The target was an AbrB family transcriptional regulator from Thermoprotei.

Target sequence: MYNLDMASGISRVRRVRRSMVITKLPYVTKIYINYQVLIPASLVKALNIENVWYADITIEYFGQEITLERVKLLRTRNTASRQFTIPKEVREKYGIKPLDEIKIKAIVPVE

Starting minibinder sequence: ESELFREWKKFKKEFDKEGGDLADALIFFDKMYAKFLKLGMLKDLKRFMKEFSKFWNAQLIDGNQNQ

Predicted structure:
Amino acid sequence: MYNLDMASGISRVRRVRRSMVITKLPYVTKIYINYQVLIPASLVKALNIENVWYADITIEYFGQEITLERVKLLRTRNTASRQFTIPKEVREKYGIKPLDEIKIKAIVPVE
Amino acid sequence: ESELFREWKKFKKEFDKEGGDLADALIFFDKMYAKFLKLGMLKDLKRFMKEFSKFWNAQLIDGNQNQ
Repeated sequence: MYNLDMASGISRVRRVRRSMVITKLPYVTKIYINYQVLIPASLVKALNIENVWYADITIEYFGQEITLERVKLLRTRNTASRQFTIPKEVREKYGIKPLDEIKIKAIVPVE
Repeated sequence: ESELFREWKKFKKEFDKEGGDLADALIFFDKMYAKFLKLGMLKDLKRFMKEFSKFWNAQLIDGNQNQ
């Protein structure tokens, strides 16, 4: 089940986790079903935004920088992960589709 | 066809049992998406995506309404 990197001159990739631990921006991810984007729990904790309900989120989409103003950070069961939805007017203006790739460049809490 | 949906039901059961990470669920989604496409099972893929969406929304605490 588990593989450790070896010190004896041969490195092995550990088979422990399916997702990488993401702790910094920028973060490249996909837009999933219903235009939802996951902010992984590790990133939420690293950014210290567990208590944040709304944020300005800056994404890059095919070289275009787009700021999503005051999007709600939705909570999930059992983990610190959050998600937000690409607003309808934004996805229509830029032709954003589910499963498209975006780069999250900034998450700025707003009051 | 039906085997892929069996994999999906097994994944959900294990996810609920172990308190799974949604990042792992997205990796699973990507793998299933690719399998449905490779096999040309487009109607089943649409059904799977709807079921996955319901599963995903069931993980939300704050309600499903997006602004």

All structures and binding effects described here were predicted computationally, and none is an experimental finding.

## Candidate 1: D62G

The binder's loop residue Asp62, which hydrogen-bonded to the backbone of target Arg75, became glycine. The modeled complex suggested that D62G tightened binding, and it replaced the starting design as the reference, the best design so far. Gly62 had no stable contact, but the binder shifted and its Ala58 backbone bonded to target Arg77. A more flexible loop may have allowed this adjustment.

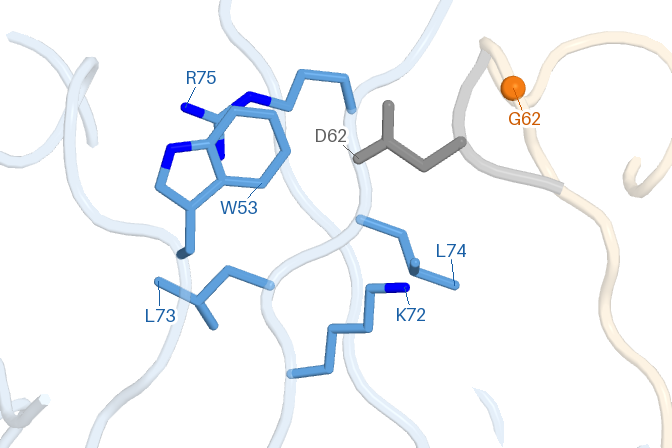
D62G near target Lys72 to Arg75, with the old side chain gray, the new residue orange and target residues blue. Each close-up shows one of several predicted models, with close polar atoms joined by dashes; a bond that most other predictions lack is treated as absent in the text.

## Candidate 2: K31Y

K31Y replaced a helix 2 lysine that had no lasting target contact. The variant was predicted to lose affinity relative to the reference. Tyr31 only grazed target Arg12. The pose shifted, adding contacts with target Ile10 and Arg14 but separating binder Phe52 from target Ile33, possibly an unfavorable exchange.

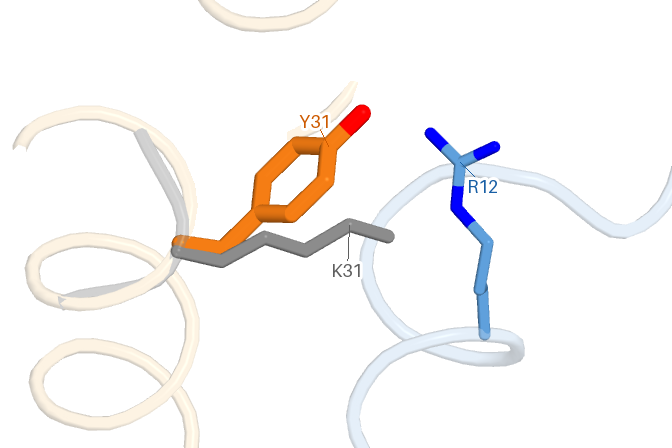
K31Y beside target Arg12, with the old binder superposed on the new pose.

## Candidate 3: D24E

D24E lengthened a helix 2 aspartate that rested against target Arg17. Next to the reference, the variant was predicted to bind far worse. Glu24 found no steady partner, and binder Asp21 and Asn57 lost their respective contacts with target Thr79 and Gln36. Since the charge was conserved, side-chain length probably mattered.

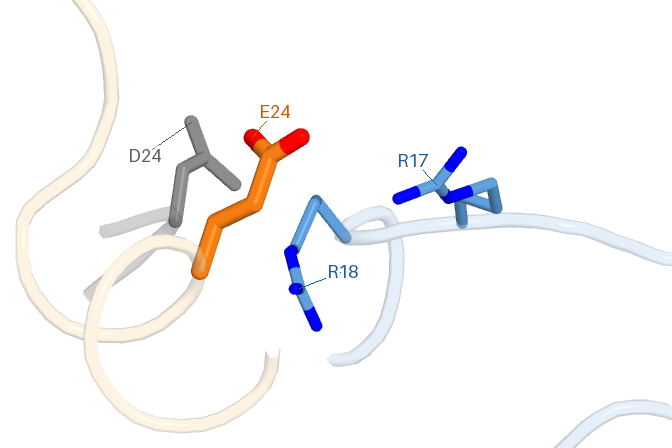
D24E with target Arg17 and Arg18.

## Candidate 4: Y33N

Y33N removed a helix 2 ring that lay against target Leu99. Predicted affinity sank far below that of the reference. The variant could not be placed reliably on the target, so its contacts were unknown. A small, polar asparagine would plausibly cover the hydrophobic leucine poorly.

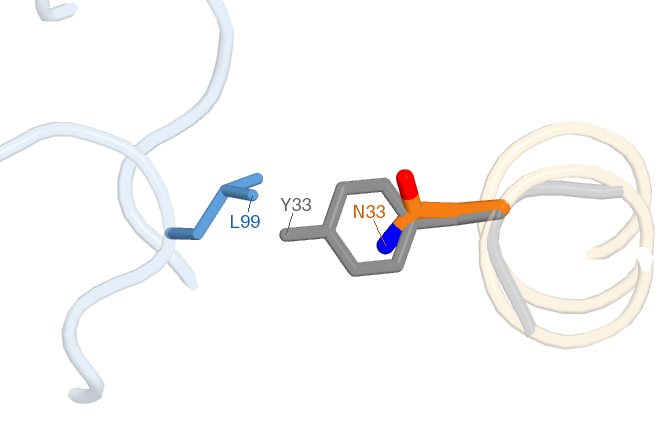
Y33N near target Leu99, with the variant superposed on the earlier pose.

## Candidate 5: A23I and S53A

Binder Ala23, in helix 2, lightly touched target Leu38, while Ser53, in helix 3, contacted target Ile33 and hydrogen-bonded to Asn34. In the predictions, A23I with S53A looked like a step backward. In a shifted pose, Ile23 settled against Leu38 and Ala53 stayed on Ile33, but hydrogen bonds to target Asn34 and Gln36 disappeared. These losses may have outweighed the added packing, although neither substitution was tested alone.

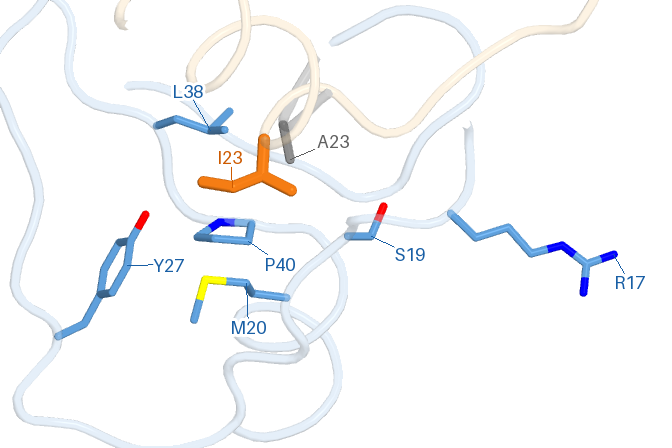
A23I among target residues including Arg17, Leu38 and Pro40.

## Candidate 6: D30Y and S53T

D30Y replaced a helix 2 aspartate that formed a salt bridge with target Lys30 and a hydrogen bond with target Tyr32, while S53T enlarged the serine beside target Ile33 and Asn34. Taken together, they were expected to leave binding about as tight as in the reference. The binder moved, laying its Tyr30 against target Lys30 and Leu99 and bonding its Thr53 to Tyr32. New interactions apparently offset the old, and the pair was not retained.

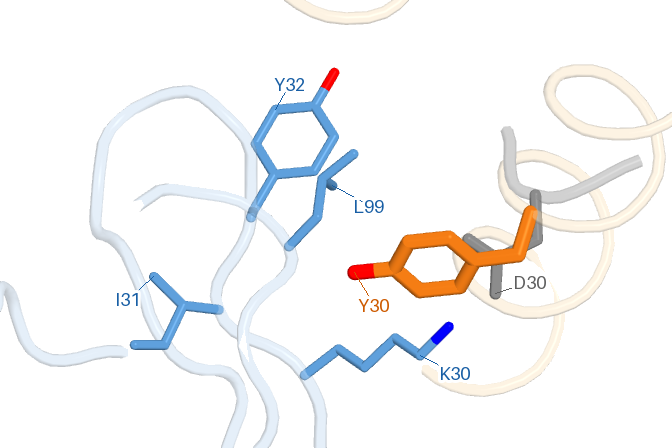
D30Y with target Lys30, Ile31, Tyr32 and Leu99.

## Candidate 7: W56Y

W56Y altered a helix 3 tryptophan that hydrogen-bonded to target Gln36 and Gln83 and also contacted Leu38. The modeled complex indicated tighter binding, and this candidate became the reference. Tyr56 lay against both glutamines without those hydrogen bonds, and the backbone of binder Gly20 gained a bond to target Asn78. The smaller ring may have permitted the accompanying change of pose.

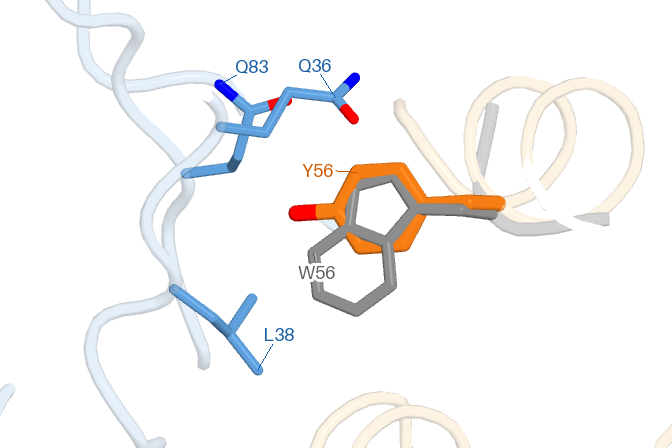
W56Y with target Gln36, Leu38 and Gln83.

## Candidate 8: A23Q and K31Y

A23Q and K31Y changed two helix 2 residues, an alanine just brushing target Leu38 and a lysine without a steady partner. The variant was predicted to gain affinity, and both substitutions were carried forward. Gln23 met target Arg17 and Pro40, Tyr31 leaned on target Arg12, and further contacts formed with target Ile10, Val13 and Arg14. Because K31Y alone had been unfavorable in an earlier reference, the gain plausibly depended on Gln23 or on the changed background.

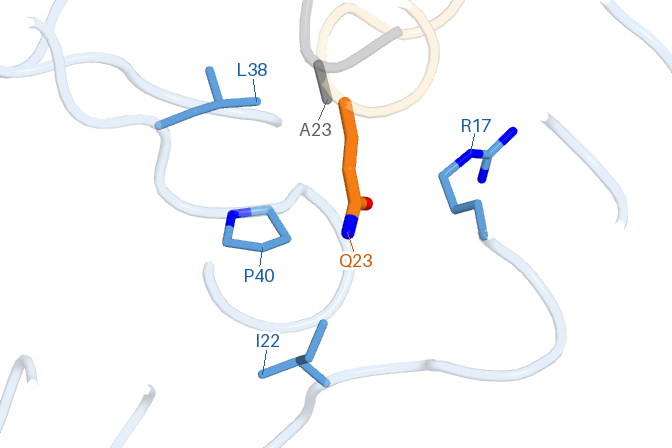
A23Q with target Arg17, Ile22, Leu38 and Pro40.

## Candidate 9: F52I

F52I replaced a helix 3 phenylalanine that now only skimmed target Ile33. Next to the reference, the variant bound about equally well in the model and was not kept. Ile52 made marginal contact with target Tyr32 and Ile33, suggesting that the ring had contributed little in this pose.

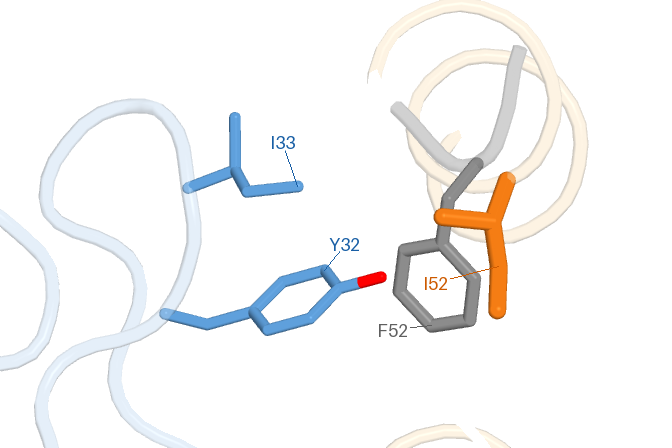
F52I with target Tyr32 and Ile33.

## Candidate 10: Y56P

Y56P put proline in place of the helix 3 tyrosine lying against target Gln36 and Gln83. Computed affinity fell far below that of the reference. Pro56 made no stable contact, and hydrogen bonds to target Asn34 and Asn78 were lost. Besides removing the aromatic ring, the substitution probably disturbed the helix, since proline lacks a backbone amide hydrogen.

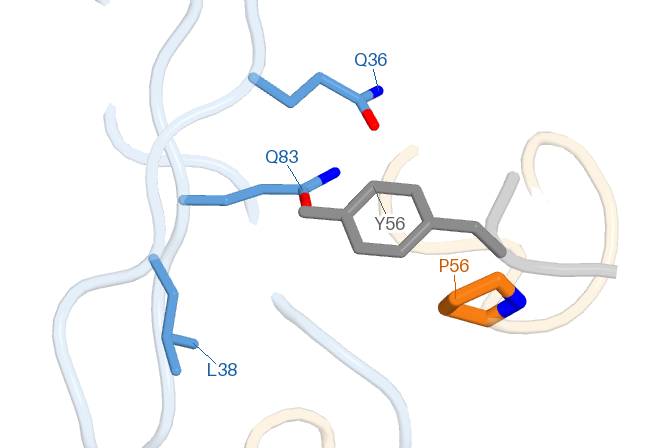
Y56P with target Gln36, Leu38 and Gln83.

## Candidate 11: D21T and I61M

D21T and I61M changed two binder loop residues: Asp21 touched target Thr79, and Ile61 lay along target Arg75 to Arg77, pairing backbones with Arg75. The double mutant looked like a large step backward in predicted binding. Both new residues kept these contacts, although binder Gly20 lost its bond to target Asn78. The contacts did not explain so large a decline or identify the substitution responsible.

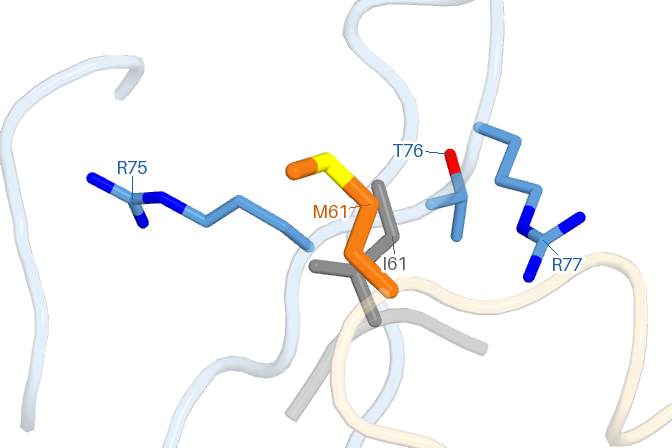
I61M with target Arg75, Thr76 and Arg77.

## Candidate 12: Y31V

Y31V removed the helix 2 ring resting on target Arg12. The variant was expected to bind about as tightly as the reference, which stayed unchanged. Val31 had no persistent contact, so the Arg12 interaction appeared dispensable, consistent with a role for binder Gln23 in the earlier gain.

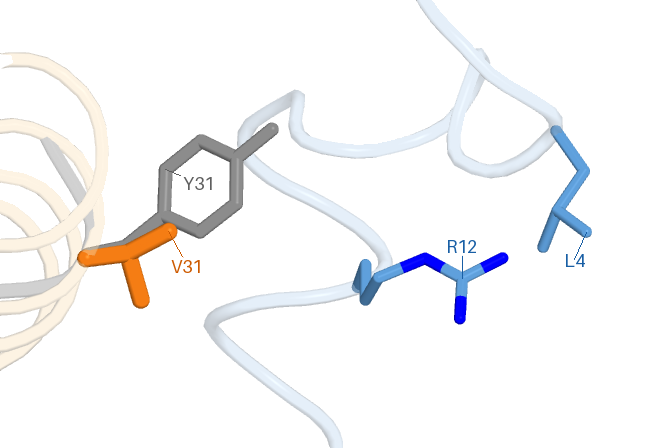
Y31V with target Leu4 and Arg12.

## Candidate 13: F15P and I61Y

F15P replaced a helix 1 phenylalanine touching target Ile10, and I61Y replaced the loop isoleucine along target Arg75 to Arg77. Compared with the reference, the variant was modeled to bind far worse. In the shifted pose, Pro15 scarcely reached target Arg14, and Tyr61 lost both packing and backbone pairing. Helix distortion, a poorly fitting tyrosine or both could have been responsible.

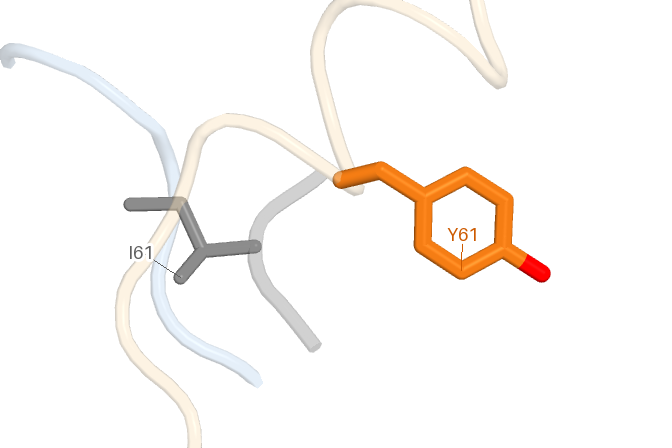
I61Y, with the old binder superposed on the new pose and no target residue near enough to draw.

## Candidate 14: M49Q

M49Q replaced a helix 3 methionine in contact with target Ile33. Predicted affinity stayed roughly level with the reference, and the substitution was not adopted. Gln49 only brushed Ile33, and binder Phe29 left target Ile33 and Leu99. A new contact between binder Leu60 and target Leu74 may have compensated.

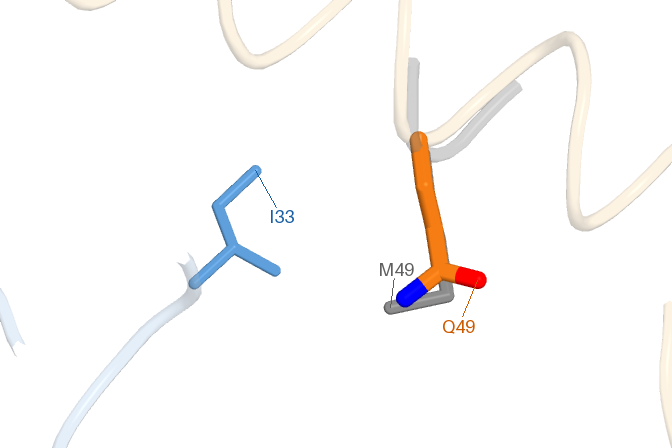
M49Q beside target Ile33.

## Candidate 15: G20Q

G20Q added a side chain to the loop glycine whose backbone bonded to target Asn78. By prediction, this mutant looked like a setback. Gln20 touched and hydrogen-bonded to Asn78, but the backbone bond was gone. Glycine may have allowed a loop geometry less accessible to glutamine.

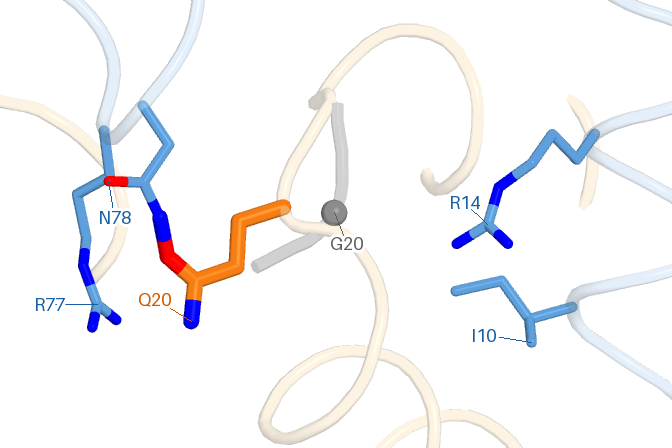
G20Q with target Ile10, Arg14, Arg77 and Asn78.

## Candidate 16: A34E and N66D

A34E changed a helix 2 alanine with no stable contact, and N66D changed a loop asparagine that grazed target Thr85. Together, they were expected to match the reference, and neither was kept. Glu34 remained unengaged, Asp66 formed a salt bridge with target Arg91, and binder Tyr31 left target Arg12. A salt bridge so near the chain end may have been worth little.

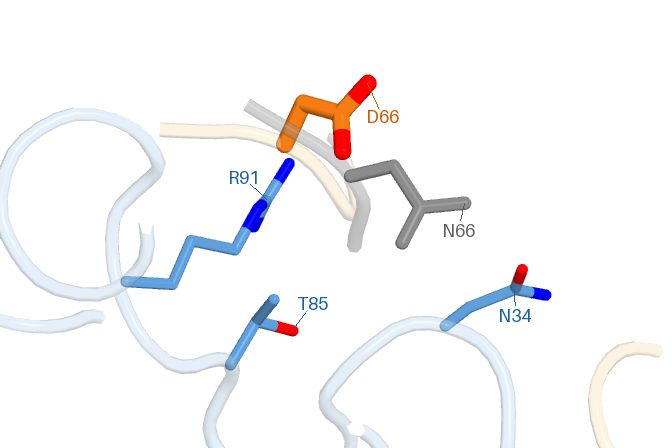
N66D with target Asn34, Thr85 and Arg91.

## Candidate 17: N66P

N66P replaced the same loop asparagine at the edge of target Thr85. The modeled complex suggested essentially unchanged binding, and the reference stood. Pro66 had no steady contact, again implying that this position contributed little.

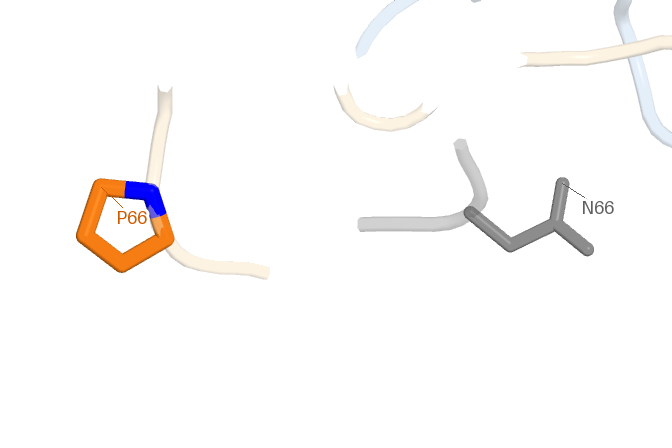
N66P, with the old binder superposed on the new pose and no target residue within drawing range.

## The resulting design

The best design overall was candidate 8, which carried A23Q, K31Y, W56Y and D62G. It was predicted to bind far better than the starting design, with a confidently modeled interface.

Final sequence: ESELFREWKKFKKEFDKEGGDLQDALIFFDYMYAKFLKLGMLKDLKRFMKEFSKFYNAQLIGGNQNQ

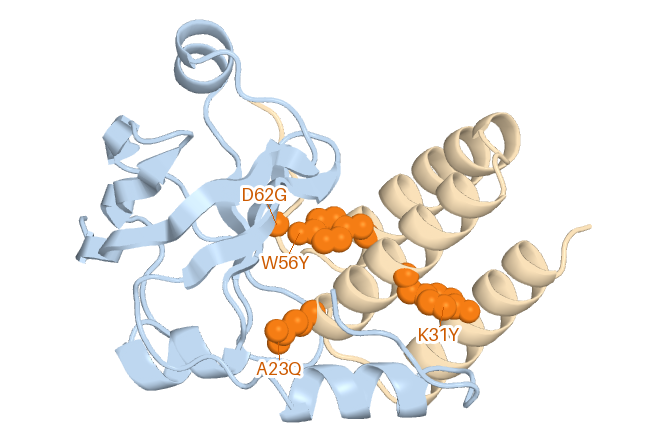
The final complex, with the target pale blue, the binder pale orange and the side chains that differ from the start as orange spheres.

The predictions favored a broad hydrophobic face on the binder. Its Phe11, Phe15, Ile27 and Phe28 covered the target helix around Ile10 and Val13, while its Leu22, Leu26, Phe29 and Tyr33 covered target Tyr32, Ile33, Leu38 and Leu99. Of these, only Tyr33 was changed alone, and its ring was strongly preferred to asparagine. Near target Arg17, the predictions favored a short acidic side chain at binder position 24 and probably glutamine at 23. Against target Gln36 and Gln83, they favored an aromatic residue at 56, with tyrosine ahead of tryptophan.

Along target Arg75 to Asn78, the preferred binder made backbone hydrogen bonds, with glycine at 20 and 62 and probably isoleucine at 61, which was changed only in pairs. Binder positions 49, 52 and 66 tolerated the substitutions tried, as did 31 once Gln23 was present. The predictions argued against proline in the contacting helices, and against assuming that a conservative exchange such as D24E would be harmless.